# Side-chain edits at a nanobody interface with a DUF2815 family protein

A tryptophan carried on a loop is the most distinctive residue of the site examined here, on a DUF2815 family protein from Pseudomonadota. The surrounding surface mixes aliphatic side chains, glycine-rich loops and charges of both signs, and the binder set against it is a nanobody (VHH). All complexes are computer models, and the binding outcomes drawn from them are predictions rather than measurements.

Target sequence: MKKVIATSFADPKDVERYNKVLAETGSEKAALQAGDNGVGAWGDITATEEEAICALPPEVIKEKWGSLKQAKRKPVAVKYVDVVVTGVLGDIMPSVKNIKNGAGIDLNPGFAIRLGLKPPFKTDVEWEWGDGG

Starting nanobody: EVQLVESGGGLVQPGRSLTLSCAASGFTSEYSAMGWYRQAPGKQRELVAAIGSVLTDYADSVKGRFTISRDNAKNSIYLQMNSLRPEDTALYYCARSLSPRYRFHFDYWGQGTQVTVSS

The predicted pose of the binder on its target:
């Protein structure tokens, strides 16, 4: 497993803020500056507790799968303390050079609740691709 | 590799129209944001128009004159520029993110296409 910093994404309060600003302004740009729309790069709904969904940097994804398109919904196992949860890849983080908070993985509410984490968080986890081949 | 290639720039008279095109390759998604930015000499790069999943945004200076559109089948966006003015003269860049949730941290930029509006 790889050791990285995990941060939360698609947090309920961020989704609420996105929707509020969108309704007030009619601007998707302003809404995305204020919050999170709860949709991943391949169209998965990330703002949910019903499914564990993560995001990874594009370089990490391409290293394993050769392309970003081939990696949609690939299994990802995440370990926090003594708990291991397997979910799917459903979004893409910025390029590693553009990540300023040191995060190596983002975890949605579905991962958070199963790992016993309360958003927002920034914590150490271990992760690996969820199948051996 | 994600690439963005702009085309359609040129020299035109005030009041005329141009259509800019941006072809994306490598990875494309209808869910991610794309946009047109412009930079005039000595000025900062500014957003002209952006297209997200369902909504569009425009700079106030181009509203009513410019229209952004997307053709997901061709992995392309377009900028229809009508009623061009000399102050629209700039290098126009296409830009994109890979994820719809990013706050205009566009990771990928084209090389730009020049638009010059002059008599």
């Amino acid at each position: 497993m790889k050791k990285v910093i995990a941060t939360s994404f698609a947090d309920p309060k961020d989704v609420e803020r996105y929707n509020k600003v969108l309704a007030e302004t009619g601007s998707e740009k302003a809404a995305l500056q204020a919050g999170d729309n709860g949709v991943g790069a391949w169209g998965d709904i990330t703002a949910t507790e019903e499914e564990a969904i993560c995001a990874l940097p594009p370089e990490v994804i391409k290293e394993k799968w050769g392309s970003l398109k081939q990696a949609k919904r690939k299994p990802v196992a995440v370990k926090y303390v003594d708990v291991v949860v397997t979910g799917v890849l459903g979004d893409i983080m910025p390029s590693v050079k553009n990540i300023k908070n040191g995060a190596g993985i983002d975890l949605n509410p579905g991962f958070a609740i199963r790992l016993g984490l309360k958003p927002p968080f920034k914590t150490d986890v271990e992760w690996e691709w969820g199948d051996g081949g | 590799e994600v690439q963005l290639v702009e085309s359609g720039g040129g020299l035109v008279q005030p009041g005329r129209s141009l259509t800019l095109s941006c072809a994306a390759s490598g990875f494309t998604s209808e869910y991610s944001a794309m946009g047109w930015y412009r930079q005039a000499p000595g000025k900062q790069r500014e957003l002209v128009a952006a297209i997200g999943s369902v909504l569009t945004d425009y700079a106030d200076s181009v509203k009513g004159r410019f229209t952004i559109s997307r053709d997901n089948a061709k992995n392309s966006i377009y900028l229809q520029m009508n009623s061009l003015r000399p102050e629209d003269t700039a290098l126009y860049y296409c830009a994109r993110s890979l994820s719809p949730r990013y706050r205009f941290h566009f990771d990928y930029w084209g090389q730009g296409t020049q638009v010059t509006v002059s008599s």

Residues are numbered sequentially along each chain, with no antibody scheme. In the starting model, the binder's CDR1 loop lies against target Trp42, CDR2 sits near target Glu28 and Lys29, and CDR3 reaches target Asp91 and Asp106. Each variant is compared with the parent sequence, meaning the best design up to that point.

## F27L

Binder Phe27, in CDR1, rests against target Trp42, Leu68 and Ile92. Replacing it with leucine is expected to reduce affinity, and the edit is dropped. The variant cannot be placed reliably on the target, so its contacts are unknown. Leucine is also hydrophobic, but it may cover this patch less fully than an aromatic ring.

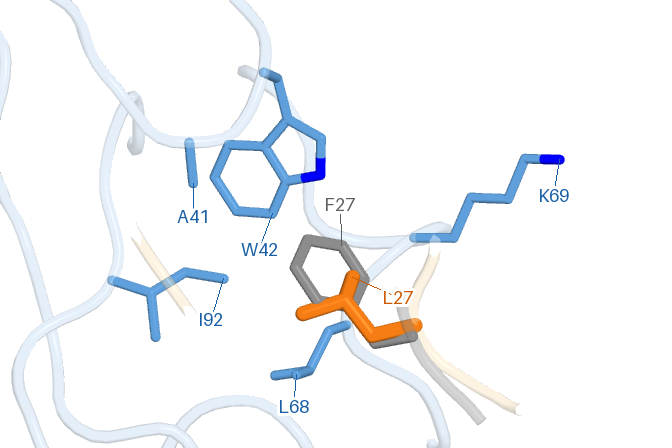
F27L, with the old side chain in gray, the new one in orange, and target residues including Trp42, Leu68 and Ile92 in blue. The close-ups each come from a single predicted structure, whose polar contacts are dashed; only those that persist from model to model count as bonds in the text.

## R103A

In CDR3, binder Arg103 touches target Leu32 and Gln33 and hydrogen-bonds to their backbone. Shortening it to alanine has a positive predicted effect, and R103A enters the parent sequence. Ala103 only grazes Leu32. Elsewhere, binder Leu55 gains contact with target Ser27, and binder Phe104 with Leu32. Binder Leu47 and Tyr102 part from target Lys29 and Met93, respectively, and binder Asp57 loses its hydrogen bond to Ser27. Removing a positive charge near Lys29 may outweigh these losses.

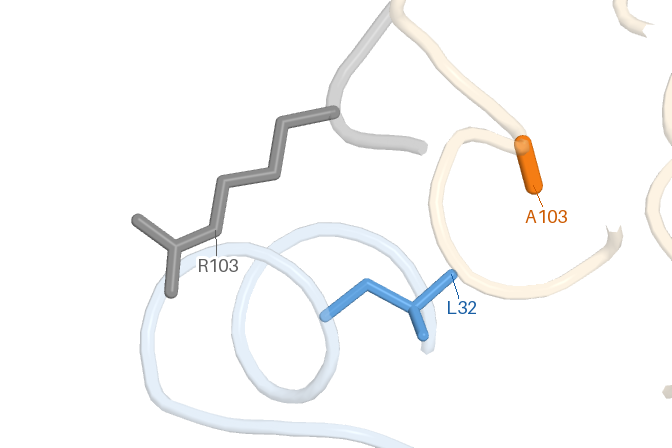
R103A beside target Leu32, with the old binder laid onto the new pose.

## P100T

Threonine replaces binder Pro100, a CDR3 residue lying against target Val39 and Gly40. The predicted effect is strongly negative, so proline stays. No dependable binding arrangement emerges. The proline ring probably both fits this surface and restrains the shape of CDR3.

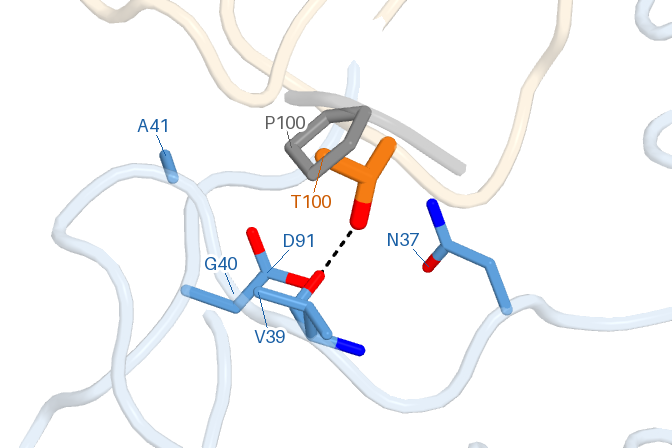
P100T near target Asn37, Val39, Gly40 and Ala41.

## F27H

Histidine takes the place of binder Phe27 beside target Trp42, Leu68 and Ile92. This edit is expected to reduce affinity greatly and is not kept. His27 still meets Trp42 and Leu68 but loses Ile92, and binder Asp107 no longer hydrogen-bonds to the backbone of target Ser95. Together with F27L, this suggests that the patch favors a side chain that is both aromatic and nonpolar.

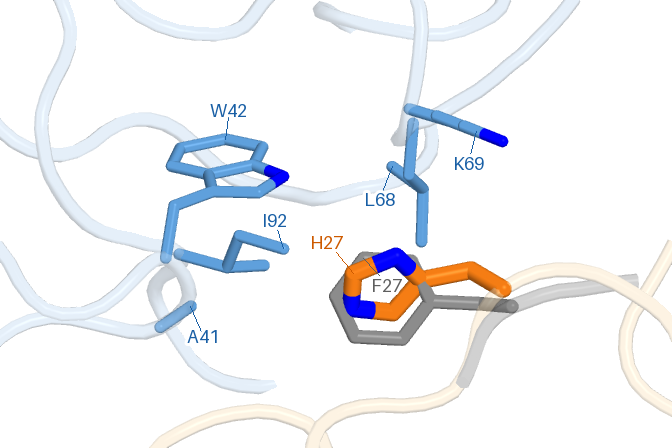
F27H among target Trp42, Leu68 and Ile92.

## D57R

Binder Asp57, in CDR2, now makes only marginal contact with target Lys29. Reversing its charge with arginine has a large negative predicted effect, and the parent sequence stands. Arg57 brings a positive charge close to Lys29, making repulsion the likely cause.

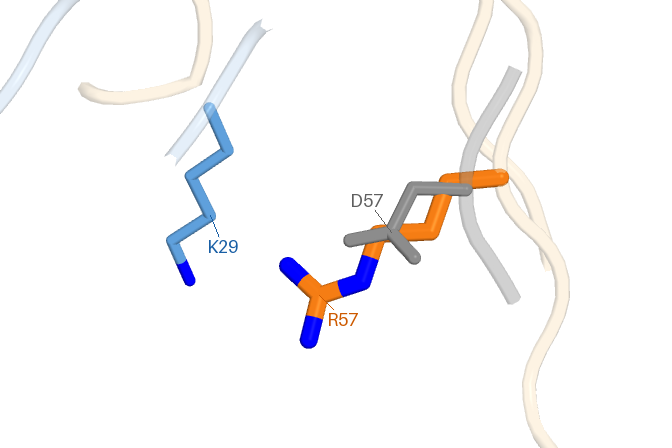
D57R next to target Lys29.

## Y102M

This variant puts methionine in place of binder Tyr102, which leans on target Pro94 from CDR3. Affinity is expected to fall, so tyrosine is retained. Met102 also touches Pro94, and the contacts alone do not explain the difference. A flat ring may stack against proline better than a flexible chain does.

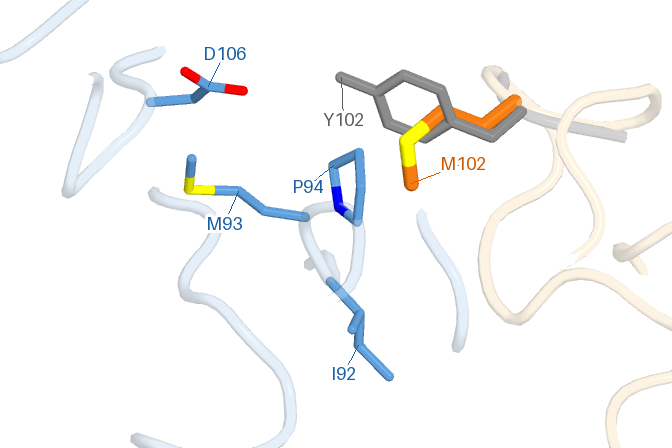
Y102M with target Ile92, Met93, Pro94 and Asp106.

## D57G

Glycine removes the side chain of binder Asp57, at the fringe of target Lys29. The predicted effect is negative, and the edit is set aside. Gly57 has no persistent contact with the target. The order of aspartate, then glycine, then arginine fits an electrostatic preference set by Lys29, although glycine may also loosen the backbone.

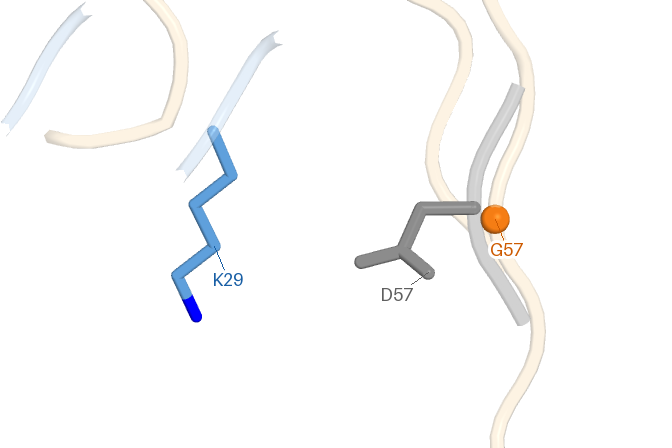
D57G next to target Lys29.

## A103Y

Binder Ala103, which just brushes target Leu32, is enlarged to tyrosine. Predicted affinity is essentially unchanged, and the parent sequence keeps alanine. Tyr103 lies against target Lys29 and Leu32. Binder Asp57 recovers its hydrogen bond to target Ser27, while binder Tyr102 and Phe104 regain target Met93 and Gln33, respectively. Added contacts therefore need not improve a design. Since a bulky residue is tolerated, the drawback of the original arginine is more plausibly charge than size.

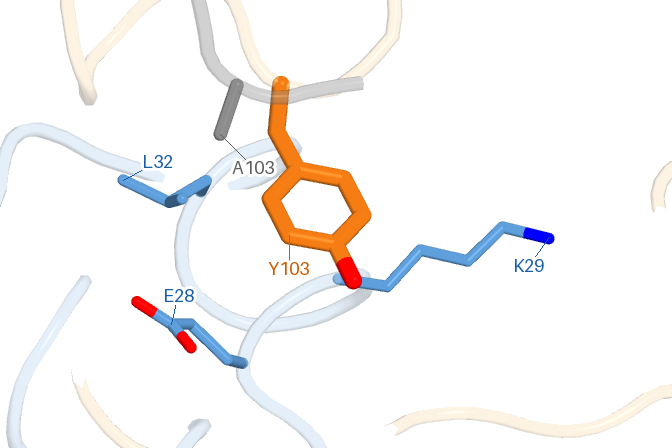
A103Y alongside target Glu28, Lys29 and Leu32.

## R101V

From CDR3, binder Arg101 forms salt bridges with target Asp91 and Asp106 and touches target Phe9 and Asp36. Valine here is expected to reduce affinity sharply, and arginine remains. The model leaves the variant's position uncertain. A short, neutral side chain cannot pair with the aspartates, so the edit probably removes an anchor of the interface.

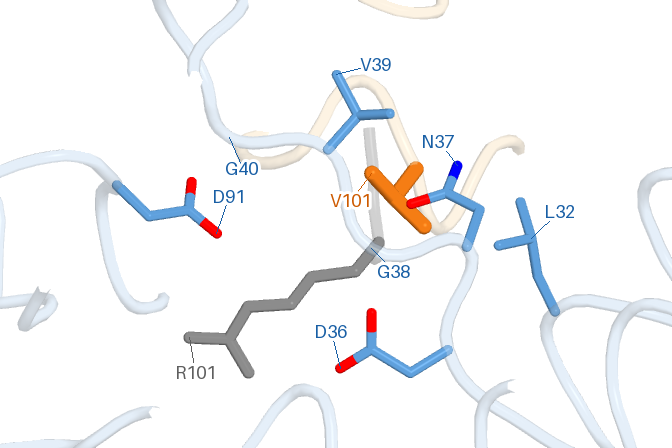
R101V laid onto the earlier design's pose, near target Asp36, Asn37 and Asp91.

## F104L

Binder Phe104, in CDR3, covers Glu28, Lys29 and Leu32 on a target helix. With leucine, the predicted effect is negative, and the edit is discarded. Leu104 contacts target Gln33 instead, which suggests that the smaller side chain cannot span the same face of the helix.

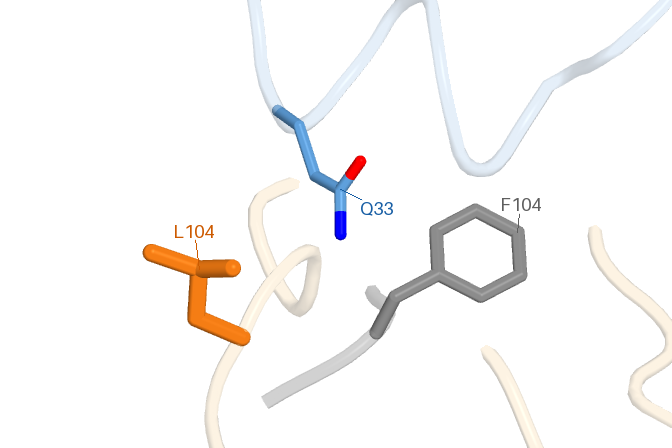
F104L beside target Gln33, with the old binder laid onto the new pose.

## G52T

In CDR2, binder Gly52 scarcely reaches target Glu28. Threonine at this position is expected to enhance affinity, and G52T joins R103A in the parent sequence. Thr52 sits against Glu28 and hydrogen-bonds to it, while hydrogen bonds to that glutamate from binder Ser53 and the backbone of binder Leu55 disappear. The backbone of binder Pro100 also gains a hydrogen bond to target Asn37. Threonine may offer Glu28 a better-placed partner while stiffening the loop.

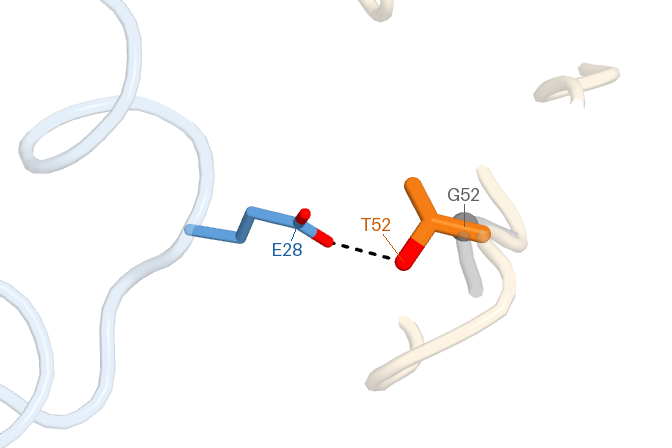
G52T next to target Glu28.

## A33P

Binder Ala33, in CDR1, has no lasting contact with the target and is changed to proline. The predicted effect is positive, so the edit is carried forward. Pro33 likewise stays clear of the target, leaving the gain unexplained by contacts. One possibility is that proline holds CDR1 in a shape suited to the site.

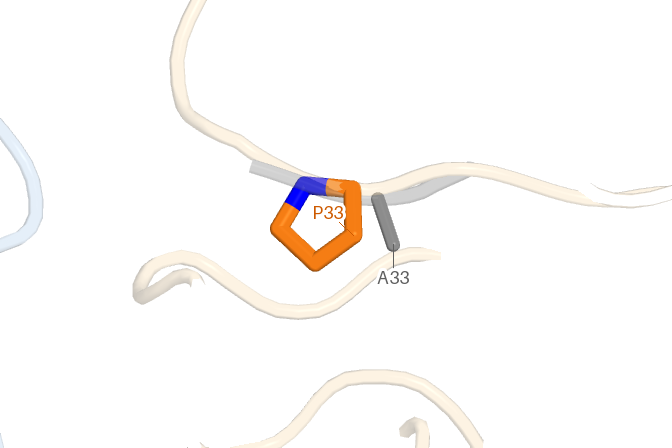
A33P, with no target residue close enough to be drawn.

## Y102F

In the current parent sequence, binder Tyr102 contacts target Met93 and Pro94. Removing its hydroxyl to give phenylalanine has a neutral predicted effect, and tyrosine stays. Phe102 keeps the same partners. Set beside Y102M, this implies that the ring matters and the hydroxyl adds little.

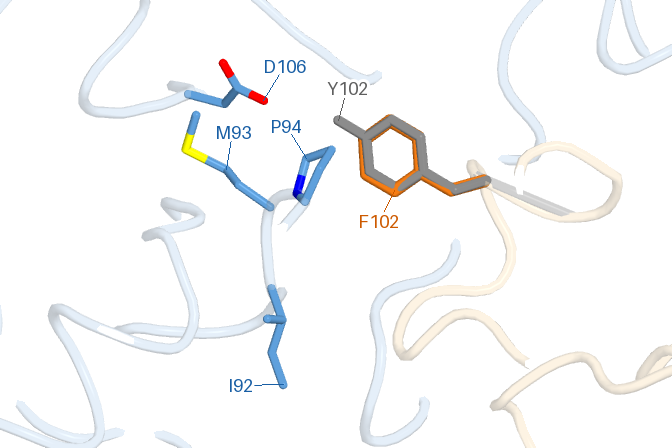
Y102F with target Ile92, Met93, Pro94 and Asp106.

## F27L revisited

Leucine again replaces binder Phe27, which now touches target Ala41 as well as Trp42, Leu68 and Ile92. As before, the edit is expected to reduce affinity and is dropped. Leu27 retains Trp42 and Leu68 but loses Ala41 and Ile92, while binder Leu98 gains contact with Leu68. This supports the inference that leucine covers too little of the patch.

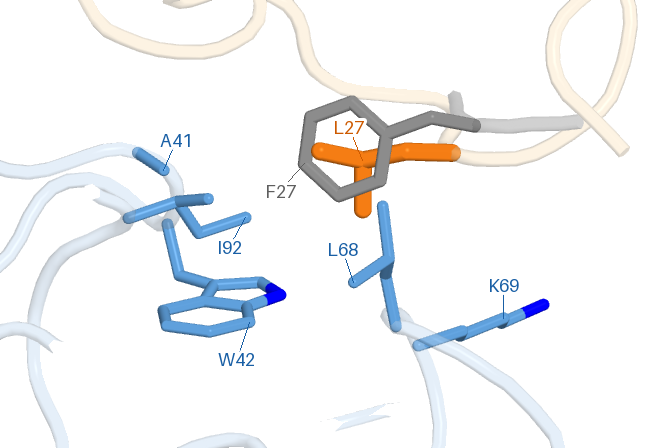
F27L in the later parent sequence, among target Ala41, Trp42, Leu68 and Ile92.

## S29I

Binder Ser29, in CDR1, hydrogen-bonds to the backbone of target Ala41. For isoleucine, the predicted effect is strongly negative, and serine is kept. The modeled complex is too uncertain for contacts to be assigned. Isoleucine has no hydroxyl for that bond, and its branched side chain may crowd the target loop.

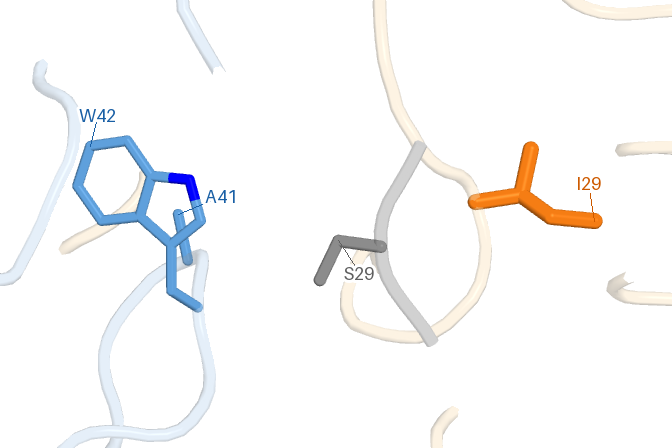
S29I laid onto the earlier design's pose, beside target Ala41 and Trp42.

## P100R

Arginine replaces binder Pro100, which rests on target Val39 and Gly40 and hydrogen-bonds through its backbone to target Asn37. A large reduction in affinity is expected, leaving the parent sequence unchanged. The variant has no well-defined placement on the target. Because both a small and a large replacement fare poorly, the likely common cause is loss of proline's shape and rigidity.

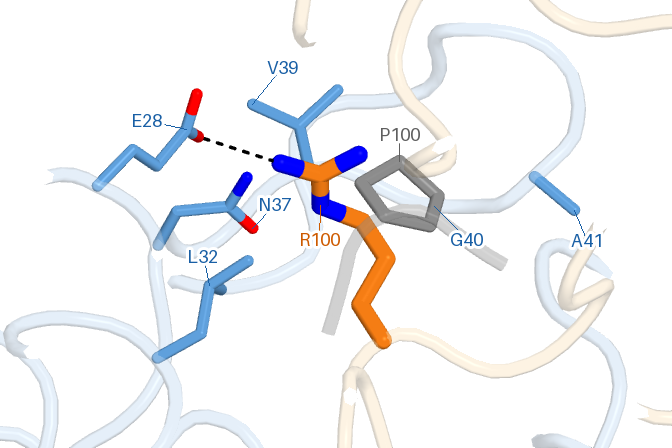
P100R near target Leu32, Asn37, Val39 and Gly40.

## The final design and the preferences of the site

The best design overall is A33P/G52T/R103A. Together, these edits are expected to enhance affinity greatly over the starting nanobody, and the interface is modeled with confidence.

Final nanobody: EVQLVESGGGLVQPGRSLTLSCAASGFTSEYSPMGWYRQAPGKQRELVAAITSVLTDYADSVKGRFTISRDNAKNSIYLQMNSLRPEDTALYYCARSLSPRYAFHFDYWGQGTQVTVSS

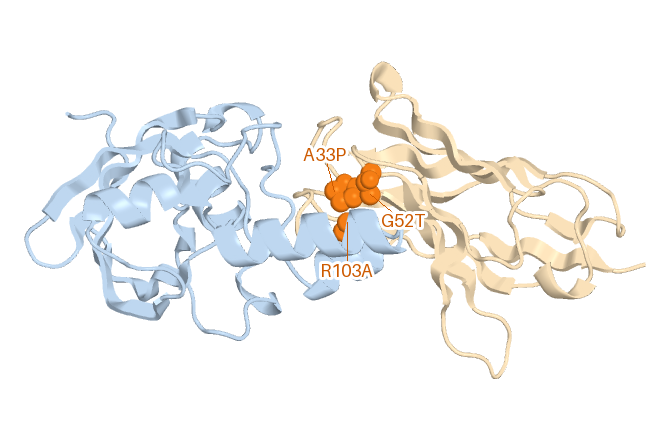
The whole final complex, with the target in pale blue, the binder in pale orange and the side chains changed by A33P/G52T/R103A as orange spheres.

The predictions favor a CDR3 with arginine at 101 to pair with target Asp91 and Asp106, and proline at 100 against target Val39 and Gly40. They also favor aromatic rings on the binder: Phe27 on the hydrophobic patch around target Trp42, tyrosine or phenylalanine at 102 against target Pro94, and Phe104 along the helix bearing target Leu32. Small hydroxyl side chains suit binder positions 29 and 52, where they hydrogen-bond to the target's Ala41 backbone and to Glu28, respectively. Proline is preferred to alanine at binder position 33, apparently for indirect reasons.

Near target Lys29, the models favor an acidic residue at binder position 57 and a neutral one, small or large, at 103. They disfavor arginine at either position, aliphatic replacements for the rings at 27, 102 and 104, a polar ring at 27, hydrophobic bulk at 29, and the loss of binder Pro100 or Arg101.